Mutating an antibody Fv against an Azohydromonas JAB domain-containing protein

The target was a JAB domain-containing protein from Azohydromonas, and the sequence used may represent a single domain of it. Its binding site consisted mostly of loops, with some helix and strand, and mixed acidic, basic and hydrophobic side chains.

Target sequence: MSYMDLCRLSAEQLEALVLDPPGPGCELKGSDPGLLRLLPCGDAERSSRLRQVLCAAHELLVRVAHQSVVGRQLLDEPARVRTFLRVHFTGSDRLTLLVVFLDSRMRVIAAENMFAGSTCQLTVYAREVVKRALELGCVAVFTAHNRPGSDDTTPAAGEVQGIHTVRAALARVDIQVLEHYVVAGMEVVSISQPALP

Starting Fv: VH: EVQLVESGGGLVQPGGSLRLSCAASGLTFKYSIMSWVRQAPGKGLEWVSVFQKGFPPNNADSVKGRFTISRDNSKNTLYLQMNSLRAEDTAVYYCAREGDSDGLDVWGQGTTVTVSS VL: DIQMTQSPSSLSASVGDRVTITCRASQSIESRLNWYQQKPGKAPKLLIYAASTLQSGVPSRFSGSGSGTDFTLTISSLQPEDFAIYYCQESFEPNRRATFGPGTKVDIK

Computed backbone of the complex, before any changes:
Amino acid sequence: MSYMDLCRLSAEQLEALVLDPPGPGCELKGSDPGLLRLLPCGDAERSSRLRQVLCAAHELLVRVAHQSVVGRQLLDEPARVRTFLRVHFTGSDRLTLLVVFLDSRMRVIAAENMFAGSTCQLTVYAREVVKRALELGCVAVFTAHNRPGSDDTTPAAGEVQGIHTVRAALARVDIQVLEHYVVAGMEVVSISQPALP
Amino acid sequence: EVQLVESGGGLVQPGGSLRLSCAASGLTFKYSIMSWVRQAPGKGLEWVSVFQKGFPPNNADSVKGRFTISRDNSKNTLYLQMNSLRAEDTAVYYCAREGDSDGLDVWGQGTTVTVSS
Amino acid sequence: DIQMTQSPSSLSASVGDRVTITCRASQSIESRLNWYQQKPGKAPKLLIYAASTLQSGVPSRFSGSGSGTDFTLTISSLQPEDFAIYYCQESFEPNRRATFGPGTKVDIK
Repeated sequence: MSYMDLCRLSAEQLEALVLDPPGPGCELKGSDPGLLRLLPCGDAERSSRLRQVLCAAHELLVRVAHQSVVGRQLLDEPARVRTFLRVHFTGSDRLTLLVVFLDSRMRVIAAENMFAGSTCQLTVYAREVVKRALELGCVAVFTAHNRPGSDDTTPAAGEVQGIHTVRAALARVDIQVLEHYVVAGMEVVSISQPALP
Repeated sequence: EVQLVESGGGLVQPGGSLRLSCAASGLTFKYSIMSWVRQAPGKGLEWVSVFQKGFPPNNADSVKGRFTISRDNSKNTLYLQMNSLRAEDTAVYYCAREGDSDGLDVWGQGTTVTVSS
Repeated sequence: DIQMTQSPSSLSASVGDRVTITCRASQSIESRLNWYQQKPGKAPKLLIYAASTLQSGVPSRFSGSGSGTDFTLTISSLQPEDFAIYYCQESFEPNRRATFGPGTKVDIK
């Protein structure tokens, strides 16, 4: 499988990619407004098509990054965890909870967004988390959420409550949440036992 | 980059005790699967002990009841406590990390234990 | 307990030769077999895991094959730096005993 490195492409190379697109109608997750500012301003149609192609390319990159961690031991190398979470949440415009399901050797079975919220609230459906954990046969998880539009890694009370709901639900079926990470701006911070206000 | 460094080896009399240490950089022992492997002079490799969070420590039959593997997460250090040492425990002792797909992909340089009267 | 044997116990070969080392388990271990190289005075180095998957940084002249009870390590064109002892290791059960083979010494003439 080939990967594109957008940060290494010239503006002319990026424009050539846009003018020969893979297809319309991509649904972008993790778009970065800062990346879009690096492109020349001009024709509104050209800018819209460029965003669509960049969205498609970004989605492919995120998919490859997820596949690159399945079957691997991730938690024992903090640099790998930070890199994975940064890629996963880059350009996400919603408060989102990621659950990473682990087998008995702490290898990644799957990494899935389980919930999305708005503003500072993280709505959690405990039954769905437990159902998915049992379907996958995991023995442990780690979790992460982003704080879109903030550089502050301190979670709000509603975010903390969401984290506690997930822990409590999984504890009922003997599945431990090993770590929880908050992703804000460029930072990834571990909060092993977040305090409730 | 992941690196492991063993220490604590030395000369000890039969029946004595010794504690080996393994320090890591670039690796968090809290979530690592770690093994001790030894090699007697002129002999092959022998697995000694394994530590994984959530499982009882497991030891080779030859050292069961005498050796104890443990971990100090605050110091990011793995230990092998060796009691009731025998001449046949004379070896170079390695700590090693189990990587993806169960192979021991990171090894220390080893520390030498000599059990002699 | 799973017992591991290796054949031959030692061999001598010239640079450029194809070298084959075999490993046999006393019961099926599926593909859960690892190969290590150990040079004099050094720690072992993982070459191959899962019977046939080459570890990062290991030259492509090394390859592994087999499943069940019979496994093979092949060096397609022996180099001077390949003088070493080679060990197989089963990793069949997680957090359990991991048995090494007795080793095969490769001498280069």

All structures were modelled, so every effect on binding is a prediction rather than a measurement. Binder residues are marked VH or VL and numbered sequentially along each chain.

In the starting design, VH Tyr31 in CDR-H1 lay against target Leu75, Asp76, Leu178 and Glu179, while VH Lys30 formed a salt bridge with that glutamate. In CDR-H3, VH Arg97 paired with target Asp76 and Glu77, VH Asp100 with target Arg72, and VH Glu98 and Asp102 with target Arg105. Each variant was made from the best design so far, the incumbent, and compared with it.

Carrying VH p.Tyr31Trp, the binder was predicted to bind worse than the incumbent. Besides its packing, the tyrosine had hydrogen-bonded to target Glu179 and the backbone of target Leu178. Tryptophan is bulkier and lacks the hydroxyl, which may explain the loss, although the variant could not be placed reliably on the target.

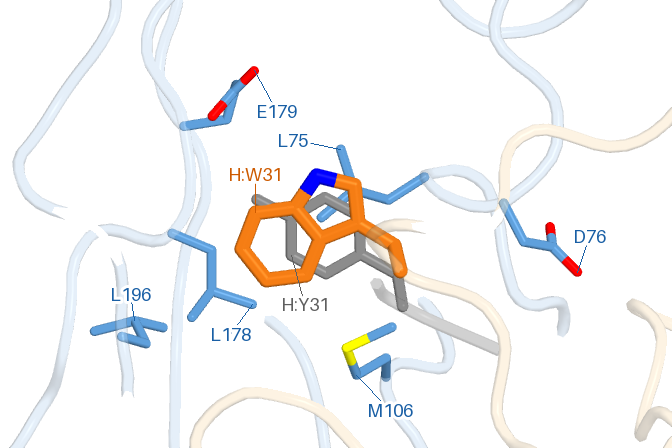
VH p.Tyr31Trp is shown with the old side chain in gray, the new one in orange, and target residues including Leu75, Asp76, Leu178 and Glu179 in blue. Only one of the repeated predictions is pictured each time, with dashes for its possible hydrogen bonds; the text counts only contacts that most of the models share.

VH p.Tyr31Trp/p.Asp100Asn was worth a look, because it impaired predicted binding. VH Asp100 had formed a salt bridge with target Arg72 and a hydrogen bond to the backbone of target Gln73, and asparagine keeps its shape without its charge. The new contacts were uncertain, and since the tryptophan alone had already been a setback, the asparagine's effect remained unclear.

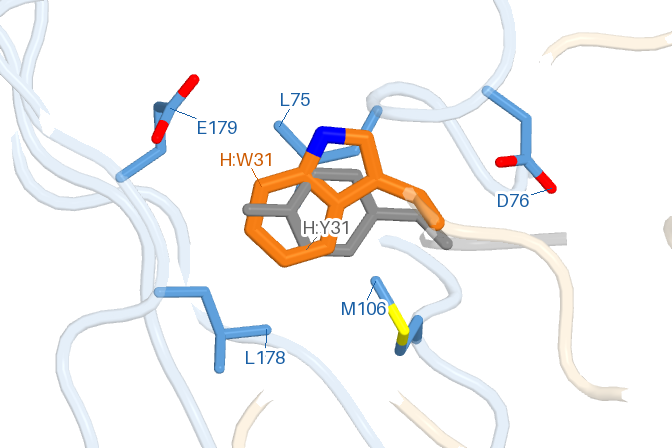
VH p.Tyr31Trp appears among target Leu75, Asp76, Met106, Leu178 and Glu179.

The VH p.Glu98Thr variant was predicted to bind the target better and became the incumbent. The glutamate had paired with target Arg105 and used its backbone to hydrogen-bond to target Gln73, whereas threonine only grazed both. The backbone bond from VH Gly99 to target Gln73 also disappeared. These losses did not explain the improvement.

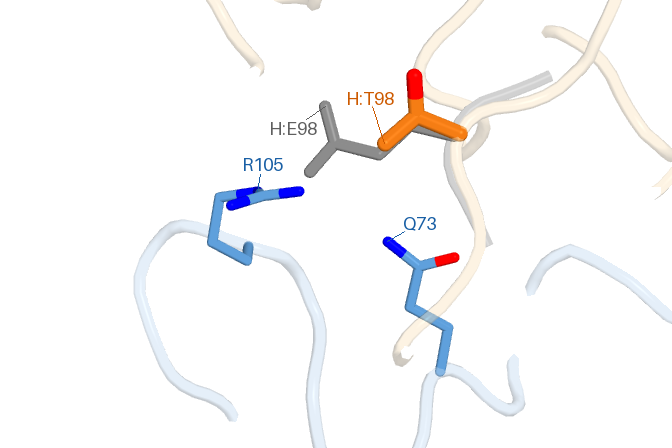
VH p.Glu98Thr is shown with target Gln73 and Arg105.

With VH p.Leu27Ser/p.Tyr31Trp, the binder was expected to bind far worse than the incumbent. VH Leu27 in CDR-H1 had rested against target Asp76, and no dependable arrangement emerged for the variant. A small, polar serine may have removed support from a loop already disturbed by tryptophan, but it was never tested alone.

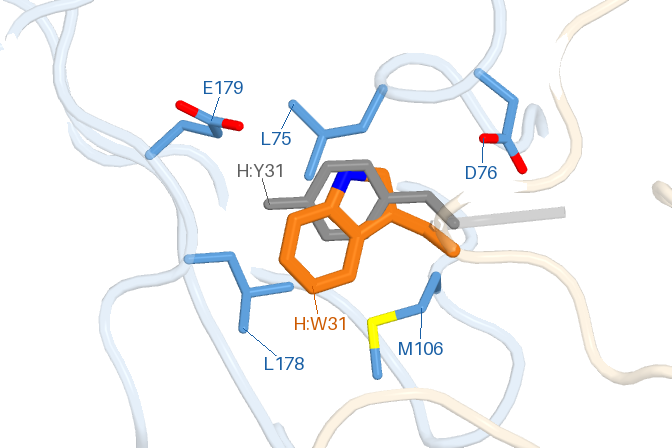
VH p.Tyr31Trp is drawn beside target Leu75, Asp76, Met106, Leu178 and Glu179.

VH p.Gly99Trp merited attention, because it greatly impaired computed binding. This CDR-H3 glycine had only brushed target Gln73 and Arg105, but light contact need not mean spare room. The tryptophan's position was unresolved, so crowding or distortion of the loop could only be inferred.

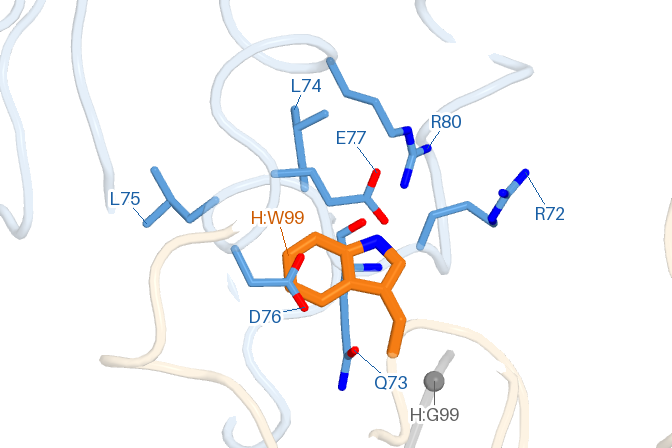
VH p.Gly99Trp is laid onto the earlier design's pose, with target Arg72 through Glu77 and Arg80.

The VH p.Gly99Ala variant bound the target worse in the prediction. It added just a methyl group near target Gln73, yet also lacked a trustworthy binding geometry. This suggested either very tight space or a backbone conformation that glycine adopts more easily than other residues.

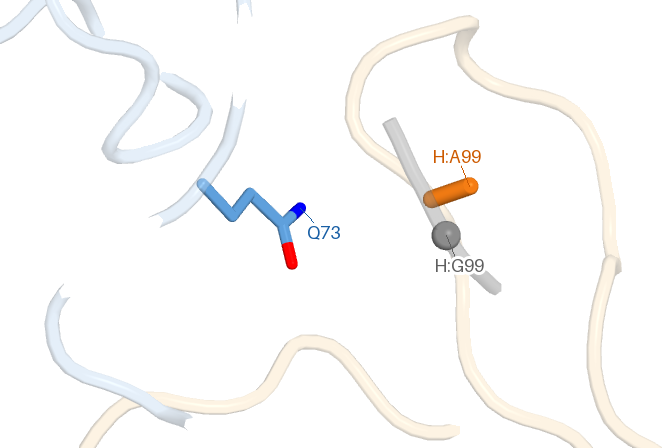
VH p.Gly99Ala is shown near target Gln73.

Carrying VH p.Gly26Thr, the binder had weaker predicted binding than the incumbent. The glycine sat in CDR-H1 at the fringe of the interface, scarcely reaching target Asp76, Glu77 and Pro78. The threonine's contacts could not be established, though its branched side chain may have fitted the loop poorly.

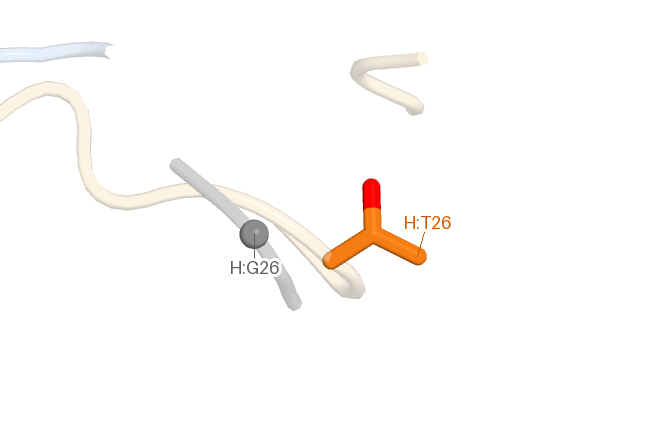
VH p.Gly26Thr is shown with no target residue close enough to be drawn.

VH p.Gly99His was worth noting, because it sharply reduced modelled binding. The glycine's light contact with target Gln73 and Arg105 gave way to an uncertain pose. Both ring-bearing replacements had cost more than alanine, consistent with a penalty for bulk at this position.

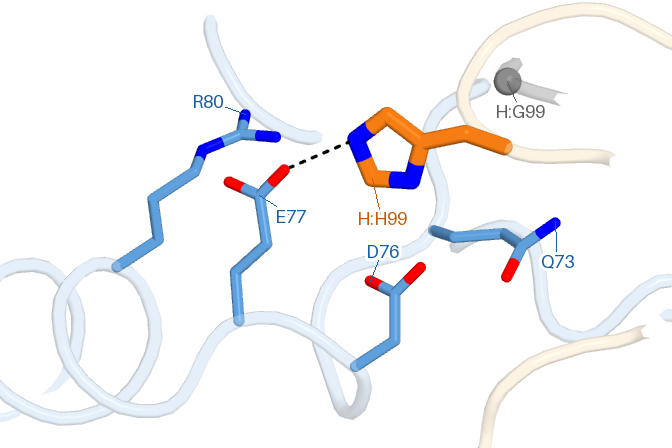
VH p.Gly99His appears with target Gln73, Asp76, Glu77 and Arg80.

The VH p.Asp100Lys/VL p.Pro94Phe variant was predicted to bind the target far worse. VH Asp100 had lain against target Arg72 and Gln73 and paired with the arginine, while VL Pro94 in CDR-L3 had only skirted target Arg105. Lysine probably turned attraction into repulsion, and losing the proline may have reshaped its loop. Neither mutation was isolated, and the modelled complex was too uncertain to support either idea.

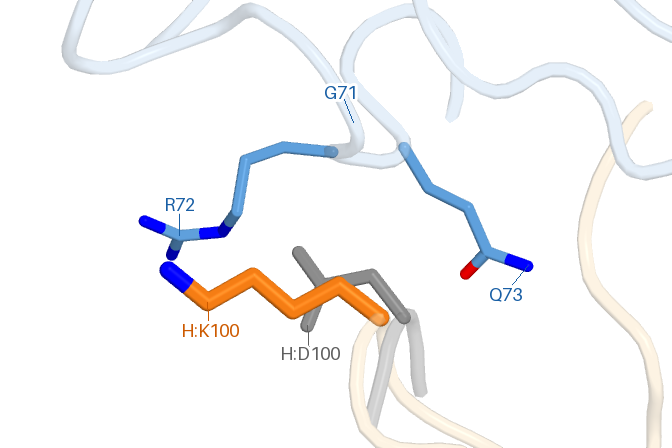
VH p.Asp100Lys is laid onto the earlier design's pose, beside target Gly71, Arg72 and Gln73.

Bearing VH p.Thr28Met, the binder was expected to bind much like the incumbent, and the mutation was not kept. This CDR-H1 position retained its backbone-to-backbone hydrogen bond with target Asp76, while its packing shifted from that residue to target Pro78. A main-chain bond can survive a change of side chain, which may explain the tolerance.

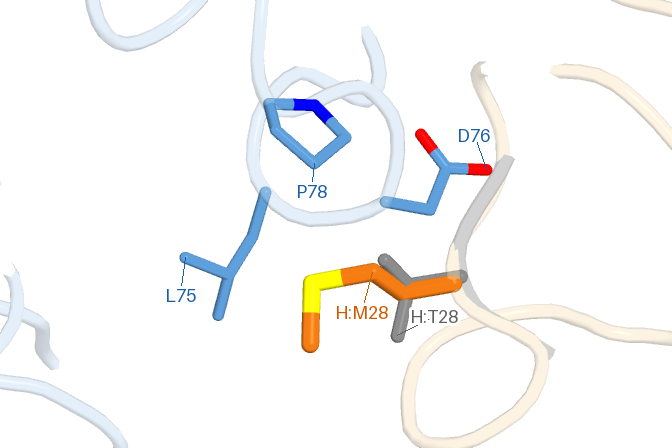
VH p.Thr28Met is shown with target Leu75, Asp76 and Pro78.

VH p.Gln52Glu deserved a look, because it improved predicted binding. The CDR-H2 glutamine had hydrogen-bonded to the backbone of target Ser104, whereas glutamate settled against target Arg105 and formed a salt bridge. Adding a complementary charge with little change in size plausibly accounted for the gain. VH Glu52 joined Thr98 in the incumbent.

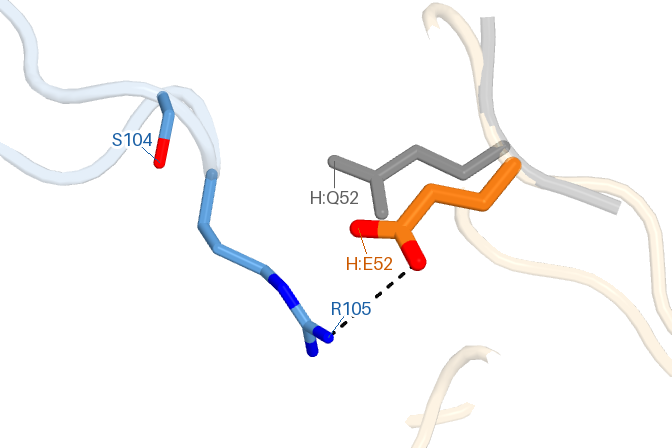
VH p.Gln52Glu is drawn beside target Ser104 and Arg105.

The VH p.Gly26Ala/p.Ser32Ala variant was computed to bind the target better, and both CDR-H1 mutations were carried forward. VH Ala26 stayed as peripheral as the glycine, but VH Ala32 pressed against target Asp76, which the serine had hardly reached. The VH Gly99 backbone also gained a hydrogen bond to target Arg107. Small, unbranched side chains may have seated the loop better, though neither mutation could be credited separately.

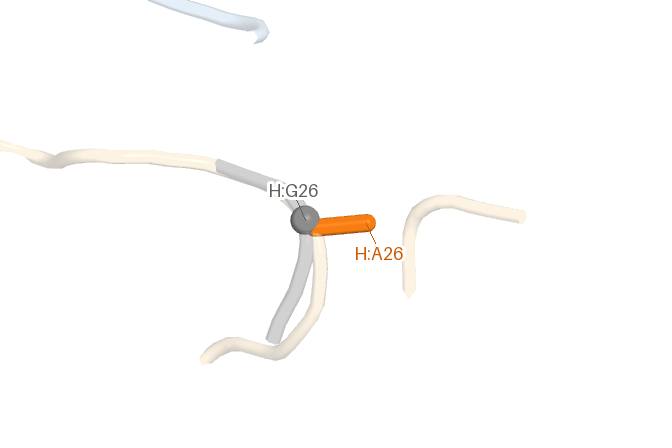
VH p.Gly26Ala is shown without target residues, none being near enough to draw.

Carrying VH p.Glu52Gln/p.Gly99Asn, the binder was predicted to bind worse than the incumbent. VH Gln52 gave up the salt bridge with target Arg105 and returned to the backbone of target Ser104. The backbone bond from VH position 99 moved from target Arg107 to Gln73. Elsewhere, VH Tyr31 lost a backbone bond to target Gln73 and VH Asp100 lost a salt bridge with target Arg80, although VH Arg97 was no longer close to that like charge. A disturbed CDR-H3 would fit the other VH Gly99 replacements, but the reversion may also have contributed.

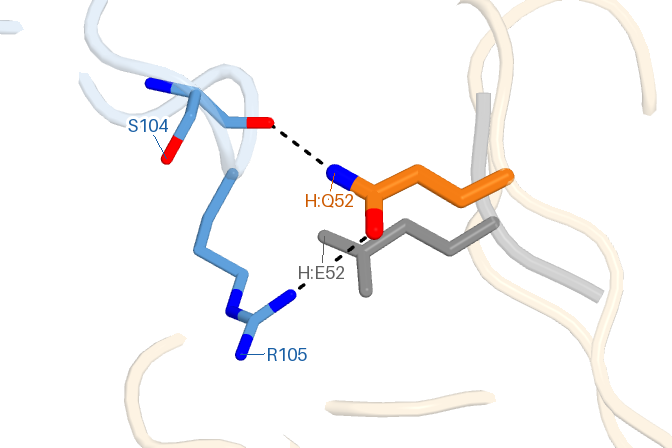
VH p.Glu52Gln appears with target Ser104 and Arg105.

VH p.Thr28Asn/p.Glu52Gln was worth examining, because it improved modelled binding, and it became the incumbent. VH Asn28 kept the backbone bond with target Asp76 and nestled against both target Asp76 and Pro78. VH Gln52 lost the salt bridge and only grazed target Arg105, but VH Ile33, VL Phe92 and VL Glu93 closed around that arginine. VH Gly99 lost its bond to target Arg107. The added packing may have outweighed these losses, although the asparagine was not tested alone.

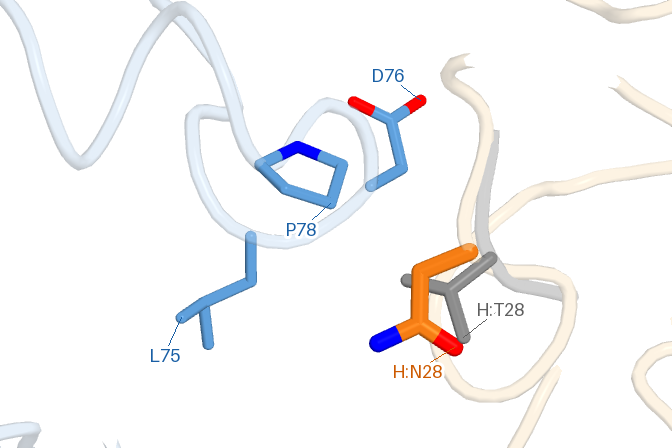
VH p.Thr28Asn is shown with target Leu75, Asp76 and Pro78.

That variant was the best overall, with far better predicted binding than the start and a confidently modelled interface. It carried VH p.Gly26Ala/p.Thr28Asn/p.Ser32Ala/p.Glu98Thr, with VH Gln52 restored and VL unchanged.

Final Fv: VH: EVQLVESGGGLVQPGGSLRLSCAASALNFKYAIMSWVRQAPGKGLEWVSVFQKGFPPNNADSVKGRFTISRDNSKNTLYLQMNSLRAEDTAVYYCARTGDSDGLDVWGQGTTVTVSS VL: DIQMTQSPSSLSASVGDRVTITCRASQSIESRLNWYQQKPGKAPKLLIYAASTLQSGVPSRFSGSGSGTDFTLTISSLQPEDFAIYYCQESFEPNRRATFGPGTKVDIK

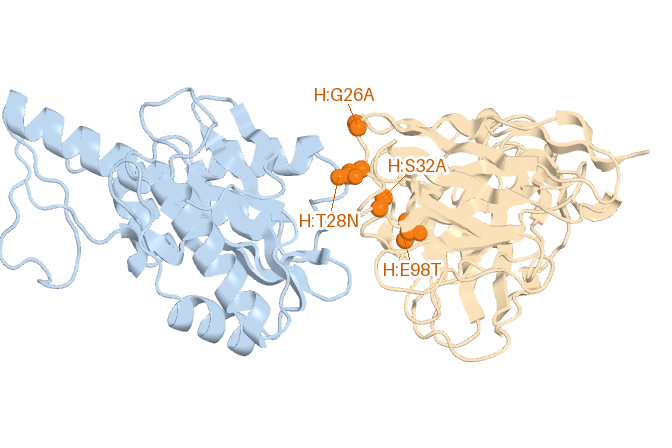
The final complex is shown with the target in pale blue, the binder in pale orange, and side chains that differ from the start as orange spheres.

The predictions favored a binder that held the stretch around target Asp76 with CDR-H1. This meant tyrosine at VH 31 for packing and hydrogen bonds to target Leu178 and Glu179, leucine at VH 27, and a backbone bond from VH 28. Asparagine at VH 28 and alanines at VH 26 and 32 were favored within the combinations tested.

Complementary charges carried much of the remaining interface. VH Lys30 met target Glu179, VH Arg97 met target Asp76 and Glu77, VH Asp100 met target Arg72 and Arg80, and VH Asp102 met target Arg105 and Arg107. Target Arg105 also paired with VL Glu93 and lay against hydrophobic VH Ile33 and VL Phe92. Extra acid near it was not always needed, since threonine was preferred at VH 98 and glutamate at VH 52, though helpful alone, was absent from the best design. The predictions favored keeping glycine at VH 99 and avoiding bulk there above all, as well as avoiding tryptophan at VH 31 and threonine at VH 26. On the evidence of paired mutations only, they also argued against serine at VH 27, lysine at VH 100 and phenylalanine at VL 94.